The target is a MarR family transcriptional regulator: MGNQTMAHDGINMHEEMRRAFALLSGKWKLEILWLLNQRVHRFGELRKGIPGITQHMLTAQLRELEADGLISRTVFAEVPPRVDYEMTSKARGLGPTMEALTAWWSEHGSSVPQKRSVSSGRRAKDVK

The starting antibody Fv, numbered sequentially along each chain, is: VH: EVTLKESGPALVKPTQTLTLTCTFSGFSLDTMFVGVGWIRQPPGKALEWLANINFADTKQYNPSLKNRLTISKDTSKNQVVLTMTNMDPVDTATYYCARGLLFSFNVWGQGTMVTVSS VL: DIQMTQSPSSLSASVGDRVTITCLASEDIYGYLAWYQQKPGKAPKLLIYAASYLKSGVPSRFSGSGSGTDYTLTISSLQPEDFATYYCQQSFGVPWTFGGGTKVEIK

Backbone model:
Amino acid sequence: MGNQTMAHDGINMHEEMRRAFALLSGKWKLEILWLLNQRVHRFGELRKGIPGITQHMLTAQLRELEADGLISRTVFAEVPPRVDYEMTSKARGLGPTMEALTAWWSEHGSSVPQKRSVSSGRRAKDVK
Amino acid sequence: EVTLKESGPALVKPTQTLTLTCTFSGFSLDTMFVGVGWIRQPPGKALEWLANINFADTKQYNPSLKNRLTISKDTSKNQVVLTMTNMDPVDTATYYCARGLLFSFNVWGQGTMVTVSS
Amino acid sequence: DIQMTQSPSSLSASVGDRVTITCLASEDIYGYLAWYQQKPGKAPKLLIYAASYLKSGVPSRFSGSGSGTDYTLTISSLQPEDFATYYCQQSFGVPWTFGGGTKVEIK
Repeated sequence: MGNQTMAHDGINMHEEMRRAFALLSGKWKLEILWLLNQRVHRFGELRKGIPGITQHMLTAQLRELEADGLISRTVFAEVPPRVDYEMTSKARGLGPTMEALTAWWSEHGSSVPQKRSVSSGRRAKDVK
Repeated sequence: EVTLKESGPALVKPTQTLTLTCTFSGFSLDTMFVGVGWIRQPPGKALEWLANINFADTKQYNPSLKNRLTISKDTSKNQVVLTMTNMDPVDTATYYCARGLLFSFNVWGQGTMVTVSS
Repeated sequence: DIQMTQSPSSLSASVGDRVTITCLASEDIYGYLAWYQQKPGKAPKLLIYAASYLKSGVPSRFSGSGSGTDYTLTISSLQPEDFATYYCQQSFGVPWTFGGGTKVEIK
């Protein structure tokens, strides 16, 4: 946890904003949080719900999200053990912010160059 | 332009199964964060949420309607289908489908009135 | 289930009046709150999402505010086309739930 007692006067706000955005910057973190905002999931359900994610990538992203306090992991003593993942109230508090950002993007995103969208698969400079 | 339209029977007998189809245009249910929901409104009464389905095929159901509801999508036809079993006269309502963007319904169909009576 | 208590259930107002409608959630909903307008025989229409964000194309006389359990829709100067029923809706918990509605009538 950073020291937040002097956030507006003695703290480099550009660094703090970079830290805030980095919280969600992992390749698969938004997809994981989107699924968990809908309901609790087990590991296998998350993996199936995110095309292209590997077990190693999902494990790493879940560990980071848990360490950042955005999800919680609950182990139930069953045979075999059941492990549930869910969003924390801290992470749920980002919902309205994400809705507003998504609405803004849906209105303005078409004017942003496609190179910023790595999932596009199409670039103007690929013509030979 | 985004549009949605509900279709299905106007009259259903008690115990029968209702099947409603939402046909939409102007968006794809494959788009991230997009979903379609079903909401009903009995005559003169408040709105009641029934079910959602989203781009990732994640489904949520109103628990008060336990096991009576099934929602599915056919993205090649731009359709979402709601099935509701064991209809009763108290289920008489206007049924709406609506496009969701995350946590609210930003475009609605015109609604279809379903009457349940003998 | 999260209950949404909307008040008043109805009100009469004149064109130009400031109108305030409240919605109380039975537990904290963290700003997961939308407001809809519905005219007789028509589908609902989204006005406000995320408690305070105005949907594109909605007149600026509409505003939303609140946090926690207490949320408010305000119409700063009522117009003839604003006579309708208004609903709040929470999306924090399943089931998503609506308020009972507020009918705004011409005085």

Nothing here has been measured: every structure and every outcome comes from computational prediction.

## Light Y32W and S56A

Light Y32, in CDR-L1, hydrogen-bonds to the backbone of target R92 and lies against target G95 and P96, while light S56, in CDR-L2, only grazes target E107. What happens when light Y32W and S56A are made together?

The candidate ranks far worse, and it cannot be placed reliably on the target. Suspicion falls on the loss of the well-connected tyrosine, but this pair cannot separate the two effects. The starting design remains the parent sequence.

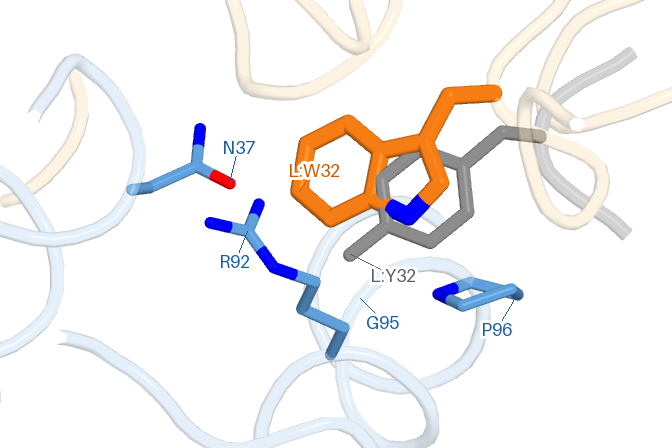
Light Y32W beside target N37, R92, G95 and P96, with the old side chain gray, the new one orange and the target residues blue. Throughout, dashed lines are the polar contacts of just the one model drawn; only those that persist from model to model count as bonds in the text.

## Light F92D

Light F92, in CDR-L3, rests against target R92 and hydrogen-bonds to it through its own backbone. What does a negative charge, light F92D, do next to that arginine?

The ranking hardly moves, and the mutation is not kept. The aspartate forms a salt bridge with target R92, and light Y30 now meets that arginine too. However, heavy F33 loses target W34 and heavy F103 loses target N37, so the gains may simply offset the losses.

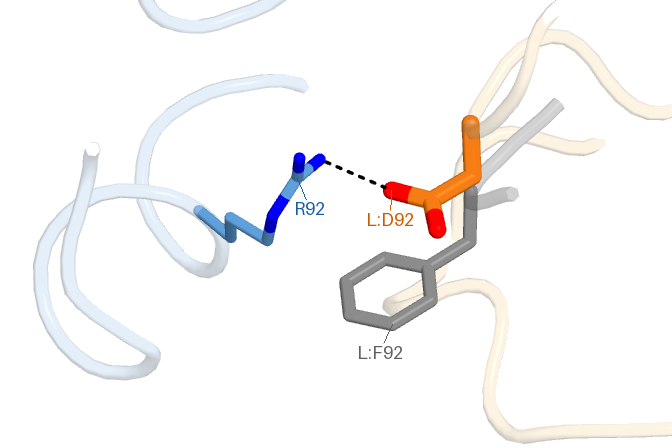
Light F92D beside target R92.

## Heavy F55W

Heavy F55, in CDR-H2, sits against target W34. How does the larger ring of heavy F55W fare?

The modelled interaction is about as strong as before. Tryptophan keeps target W34 and also reaches target L35, which suggests that phenylalanine already supplies what matters here. The parent sequence stands.

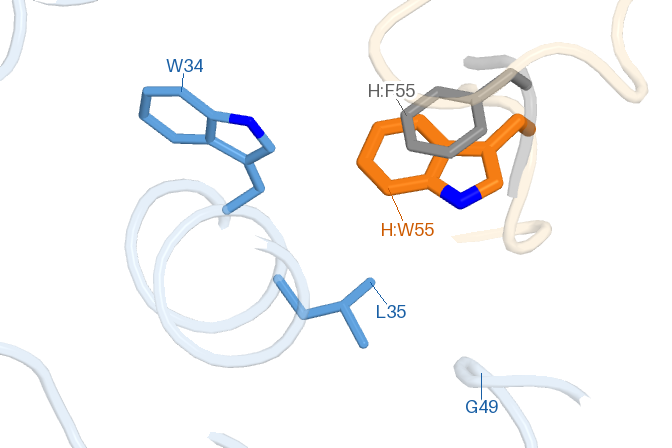
Heavy F55W with target W34, L35 and G49.

## Light Y32F

Light Y32 offers its ring to target G95 and P96 and its hydroxyl to the backbone of target R92. What if light Y32F removes only the hydroxyl?

This candidate is a poorer predicted binder and is set aside. Its placement is too uncertain to read contacts from, but phenylalanine cannot make the side-chain hydrogen bond, so that bond probably helps hold the loop against the target.

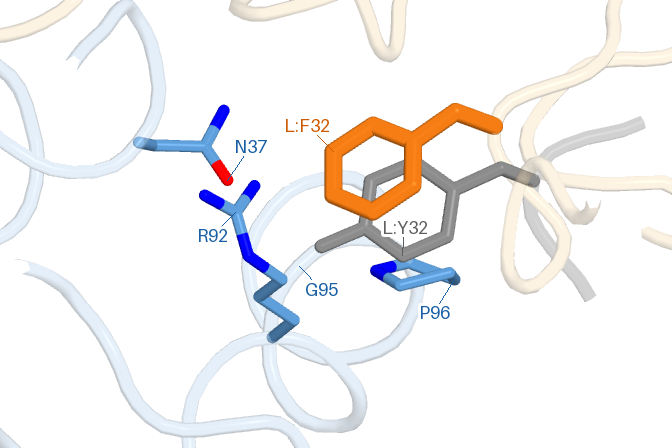
Light Y32F near target N37, R92, G95 and P96.

## Heavy L101I

In CDR-H3, heavy L101 contacts target T102. Does it matter where the side chain branches, as heavy L101I tests?

The mutation is computed to be neutral, and leucine stays. Isoleucine still meets target T102, although neighboring heavy L102 loses its contact with that threonine. The exact shape at heavy 101 appears to count for little.

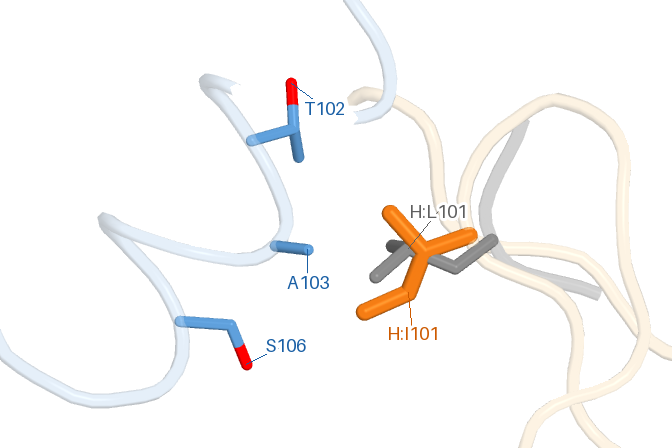
Heavy L101I with target T102, A103 and S106.

## Heavy F103R

Heavy F103, also in CDR-H3, presses against target N37, G95 and E99, and its backbone hydrogen-bonds to that glutamate. With an acidic residue so close, what follows from heavy F103R?

The modelled interaction gets much weaker, no dependable arrangement of the complex emerges, and the mutation is dropped. Arginine could pair with glutamate in principle, but the helix surface at target G95, where there is no side chain, probably suits a flat, nonpolar ring better than a flexible, charged group.

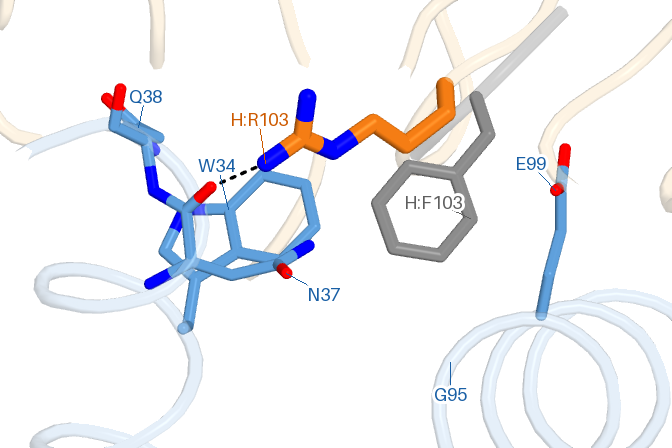
Heavy F103R among target W34, N37, Q38, G95 and E99.

## Heavy F103L and light Y53A

Heavy F103L keeps a nonpolar side chain where the ring meets target N37, G95 and E99. Light Y53A trims a CDR-L2 residue that touches target A100. How do the two smaller side chains do?

Together they are computed to be unfavorable, and neither is kept. The structure is too doubtful to show new contacts. Both mutations remove aromatic surface facing the same target helix, and either or both could be responsible.

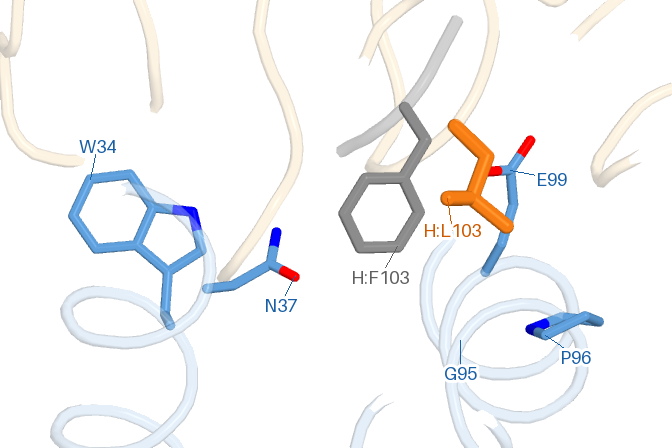
Heavy F103L with target W34, N37, G95, P96 and E99.

## Heavy F103L and light Y32L

Heavy F103 and light Y32 both contact target G95, the former also reaching target N37 and E99, the latter target R92 and P96. What comes of pairing heavy F103L with light Y32L?

The result is a far poorer predicted binder with no trustworthy docking, so the parent sequence is unchanged. The drop exceeds that of the previous pair, which shares heavy F103L, suggesting that light Y32L costs more than light Y53A.

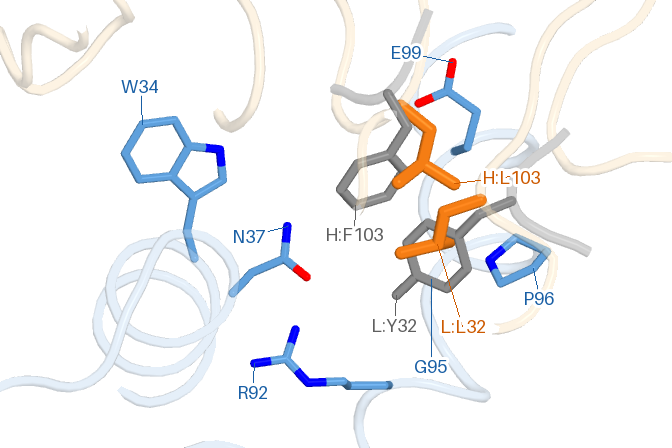
Heavy F103L and light Y32L with target W34, N37, R92, G95, P96 and E99.

## Heavy A56L

Heavy A56, in CDR-H2, makes only glancing contact with target L35. What does the longer side chain of heavy A56L do?

The modelled interaction gets much stronger, and this candidate becomes the parent sequence. Leucine settles against target E31 and L35. It likely fills space that alanine leaves open, burying nonpolar surface against the target's leucine and the carbon stem of its glutamate.

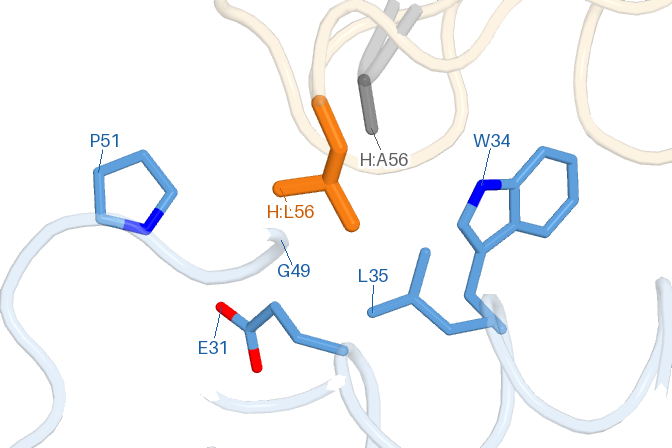
Heavy A56L with target E31, W34, L35, G49 and P51.

## Light Y32W

In the new parent sequence, light Y32 hydrogen-bonds to target N37 as well as the backbone of target R92, and still covers target G95 and P96. How does light Y32W behave as a single mutation?

It ranks far worse and is discarded, with no reliable structure to inspect. Tryptophan is therefore damaging even without light S56A. It lacks the hydroxyl, as phenylalanine does, and its extra bulk may explain the steeper fall.

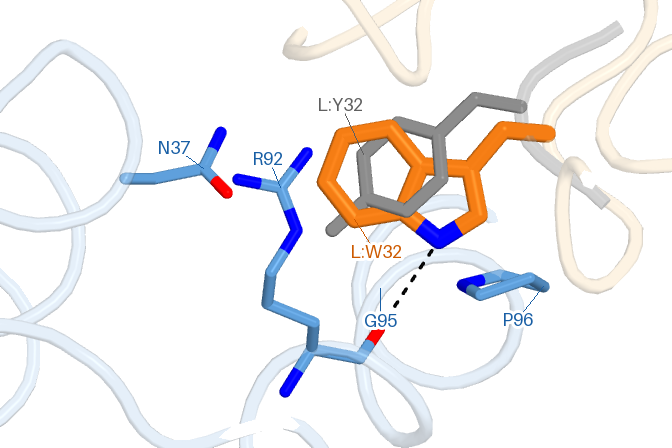
Light Y32W alongside target N37, R92, G95 and P96.

## Heavy F55T

Heavy F55 still leans on target W34, now with heavy L56 next door. What happens when heavy F55T makes it small and polar?

The mutation is computed to be unfavorable, so phenylalanine stays. Threonine finds no consistent contact with the target, and heavy L56 loses target L35. Since tryptophan is tolerated at heavy 55, a large ring may both cover target W34 and help position the adjacent leucine.

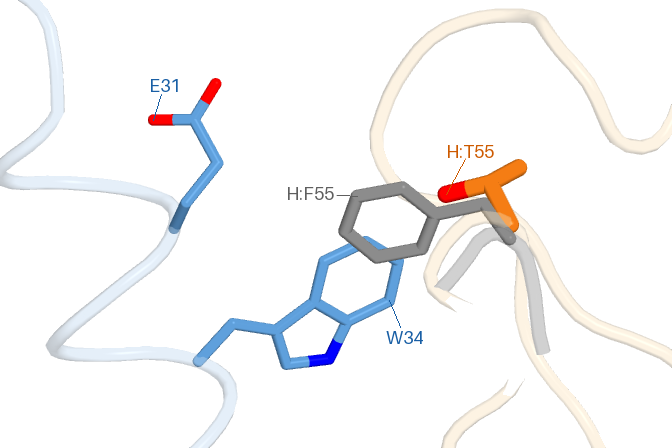
Heavy F55T near target E31 and W34.

## Heavy L101R

Heavy L101 now lies against target T102 and A103. How does this spot respond to the charge of heavy L101R?

The candidate ranks about level with the parent sequence and is not adopted. Arginine merely brushes target E99 and S106. Taken with the isoleucine result, this suggests that the leucine's contacts contribute little.

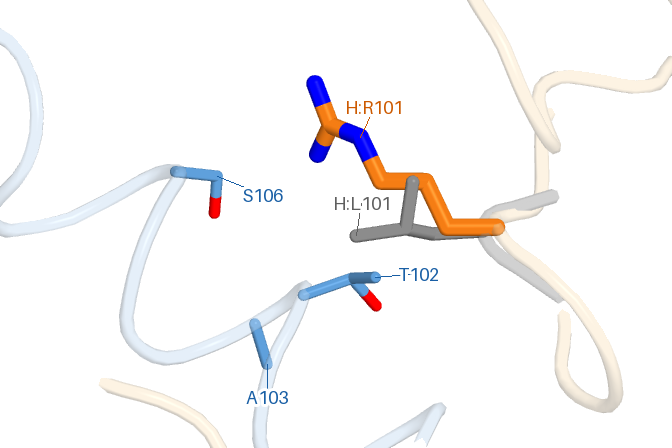
Heavy L101R with target T102, A103 and S106.

## Heavy L102M and light Y53F

Heavy L102, in CDR-H3, nestles among target W34, M98, E99 and T102, while light Y53 touches target A100. What do two conservative mutations, heavy L102M and light Y53F, add up to?

They give a better predicted binder, and both enter the parent sequence. Each new side chain meets the same target residues as the old one, so the contacts do not explain the gain. Flexible methionine may fit more closely, or phenylalanine may better suit the target's alanine, but neither can be credited alone.

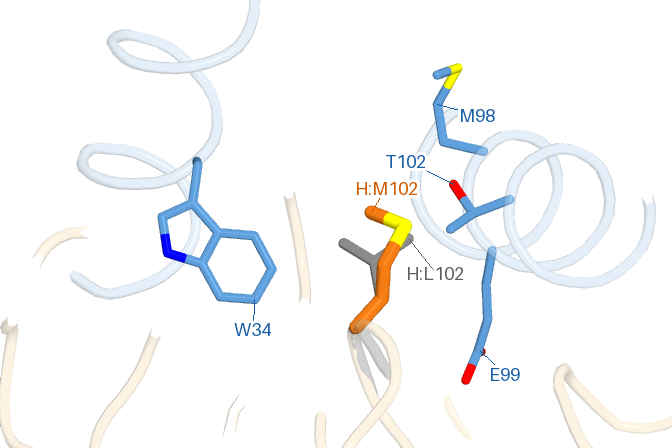
Heavy L102M among target W34, M98, E99 and T102.

## Light Y32D

Light Y32 retains its hydrogen bonds to target N37 and the backbone of target R92, with its ring over target G95 and P96. Given the nearby arginine, what is the effect of light Y32D?

It is computed to be strongly unfavorable, leaves the binder's position unresolved, and is rejected. Aspartate has no ring and is probably too short to reproduce the hydrogen bonds. All the substitutions here are consistent with a need for both the shape and the hydroxyl of tyrosine.

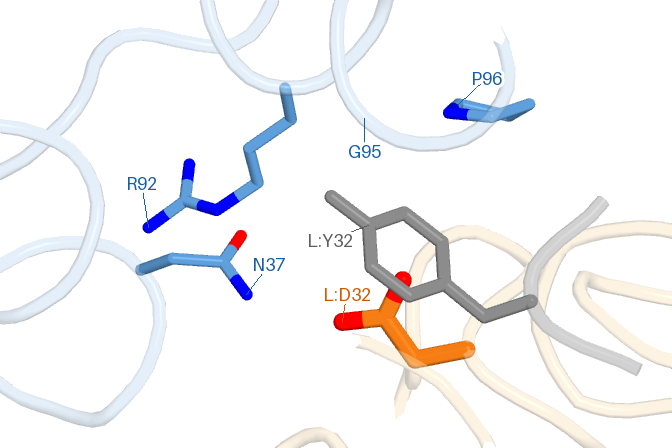
Light Y32D with target N37, R92, G95 and P96.

## Heavy N54D

Heavy N54, in CDR-H2, rests against target W34. What changes when heavy N54D swaps its amide for a carboxylate of nearly the same size?

The candidate ranks better and takes over as the parent sequence. Aspartate keeps the contact and adds hydrogen bonds to target W34 and Q38, whose side chains both carry NH donors suited to a carboxylate. These bonds appear to outweigh a contact lost between heavy L56 and target W34.

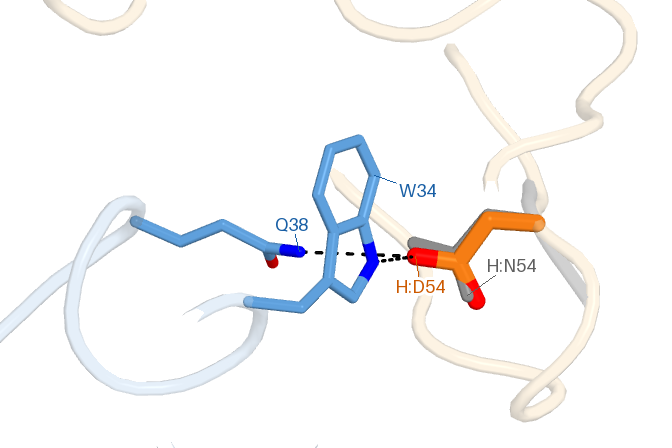
Heavy N54D beside target W34 and Q38.

## Light Y30K

Light Y30, in CDR-L1, only skims target S89 and P96. Where does light Y30K leave the design?

The modelled interaction is essentially unchanged, and tyrosine stays. Lysine hydrogen-bonds to target S89 and lies along target R92, but a bond at the edge of the site competes with water and may yield little.

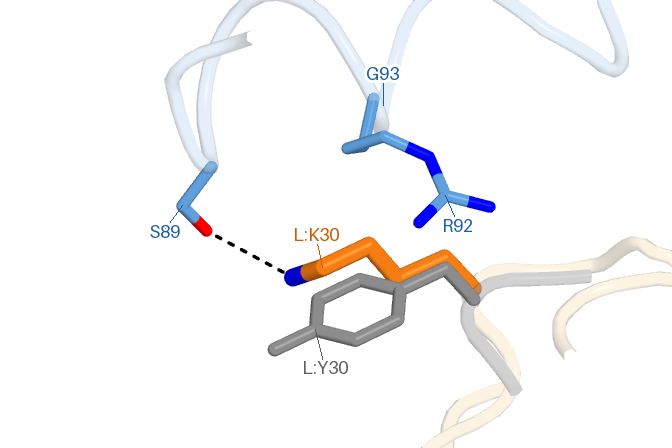
Light Y30K near target S89, R92 and G93.

## What the target wants from a binder

The best design of the series carries heavy N54D, A56L and L102M with light Y53F, and it ranks far better than the start: VH: EVTLKESGPALVKPTQTLTLTCTFSGFSLDTMFVGVGWIRQPPGKALEWLANIDFLDTKQYNPSLKNRLTISKDTSKNQVVLTMTNMDPVDTATYYCARGLMFSFNVWGQGTMVTVSS VL: DIQMTQSPSSLSASVGDRVTITCLASEDIYGYLAWYQQKPGKAPKLLIYAASFLKSGVPSRFSGSGSGTDYTLTISSLQPEDFATYYCQQSFGVPWTFGGGTKVEIK

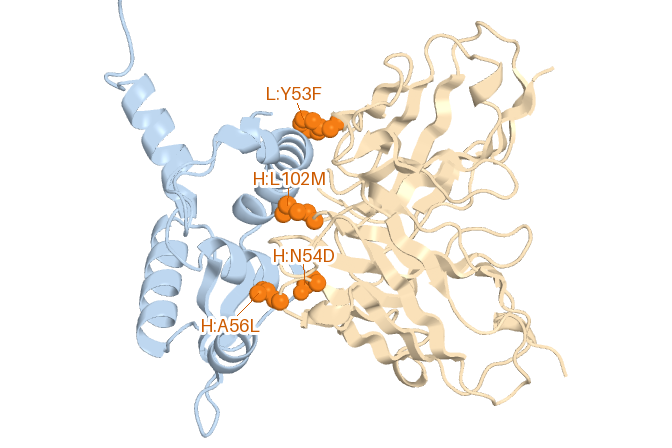
The whole final complex, with the target pale blue, the binder pale orange and the side chains that differ from the start as orange spheres.

The predictions favor a binder that spans the target's helical stretches from L30 to Q38 and from R92 to A103. They favor tyrosine at light 32 and phenylalanine at heavy 103, both lying against target G95 and reaching target N37. Nearby, heavy F103 and S104 hydrogen-bond to target E99, although the serine's importance is untested.

Around target E31, W34, L35 and Q38, the preference is for a hydrogen-bond-accepting aspartate at heavy 54, an aromatic ring at heavy 55 and, above all, a nonpolar leucine in place of alanine at heavy 56. Methionine at heavy 102 and phenylalanine at light 53 are favored as a pair.

Heavy 101, light 30 and light 92 tolerate the mutations tried, but even a new salt bridge or hydrogen bond brings no computed gain there. The predictions argue against replacing light Y32, against shrinking heavy F55 to a small polar residue, and against trading a central aromatic ring for a charge merely because the opposite charge lies nearby.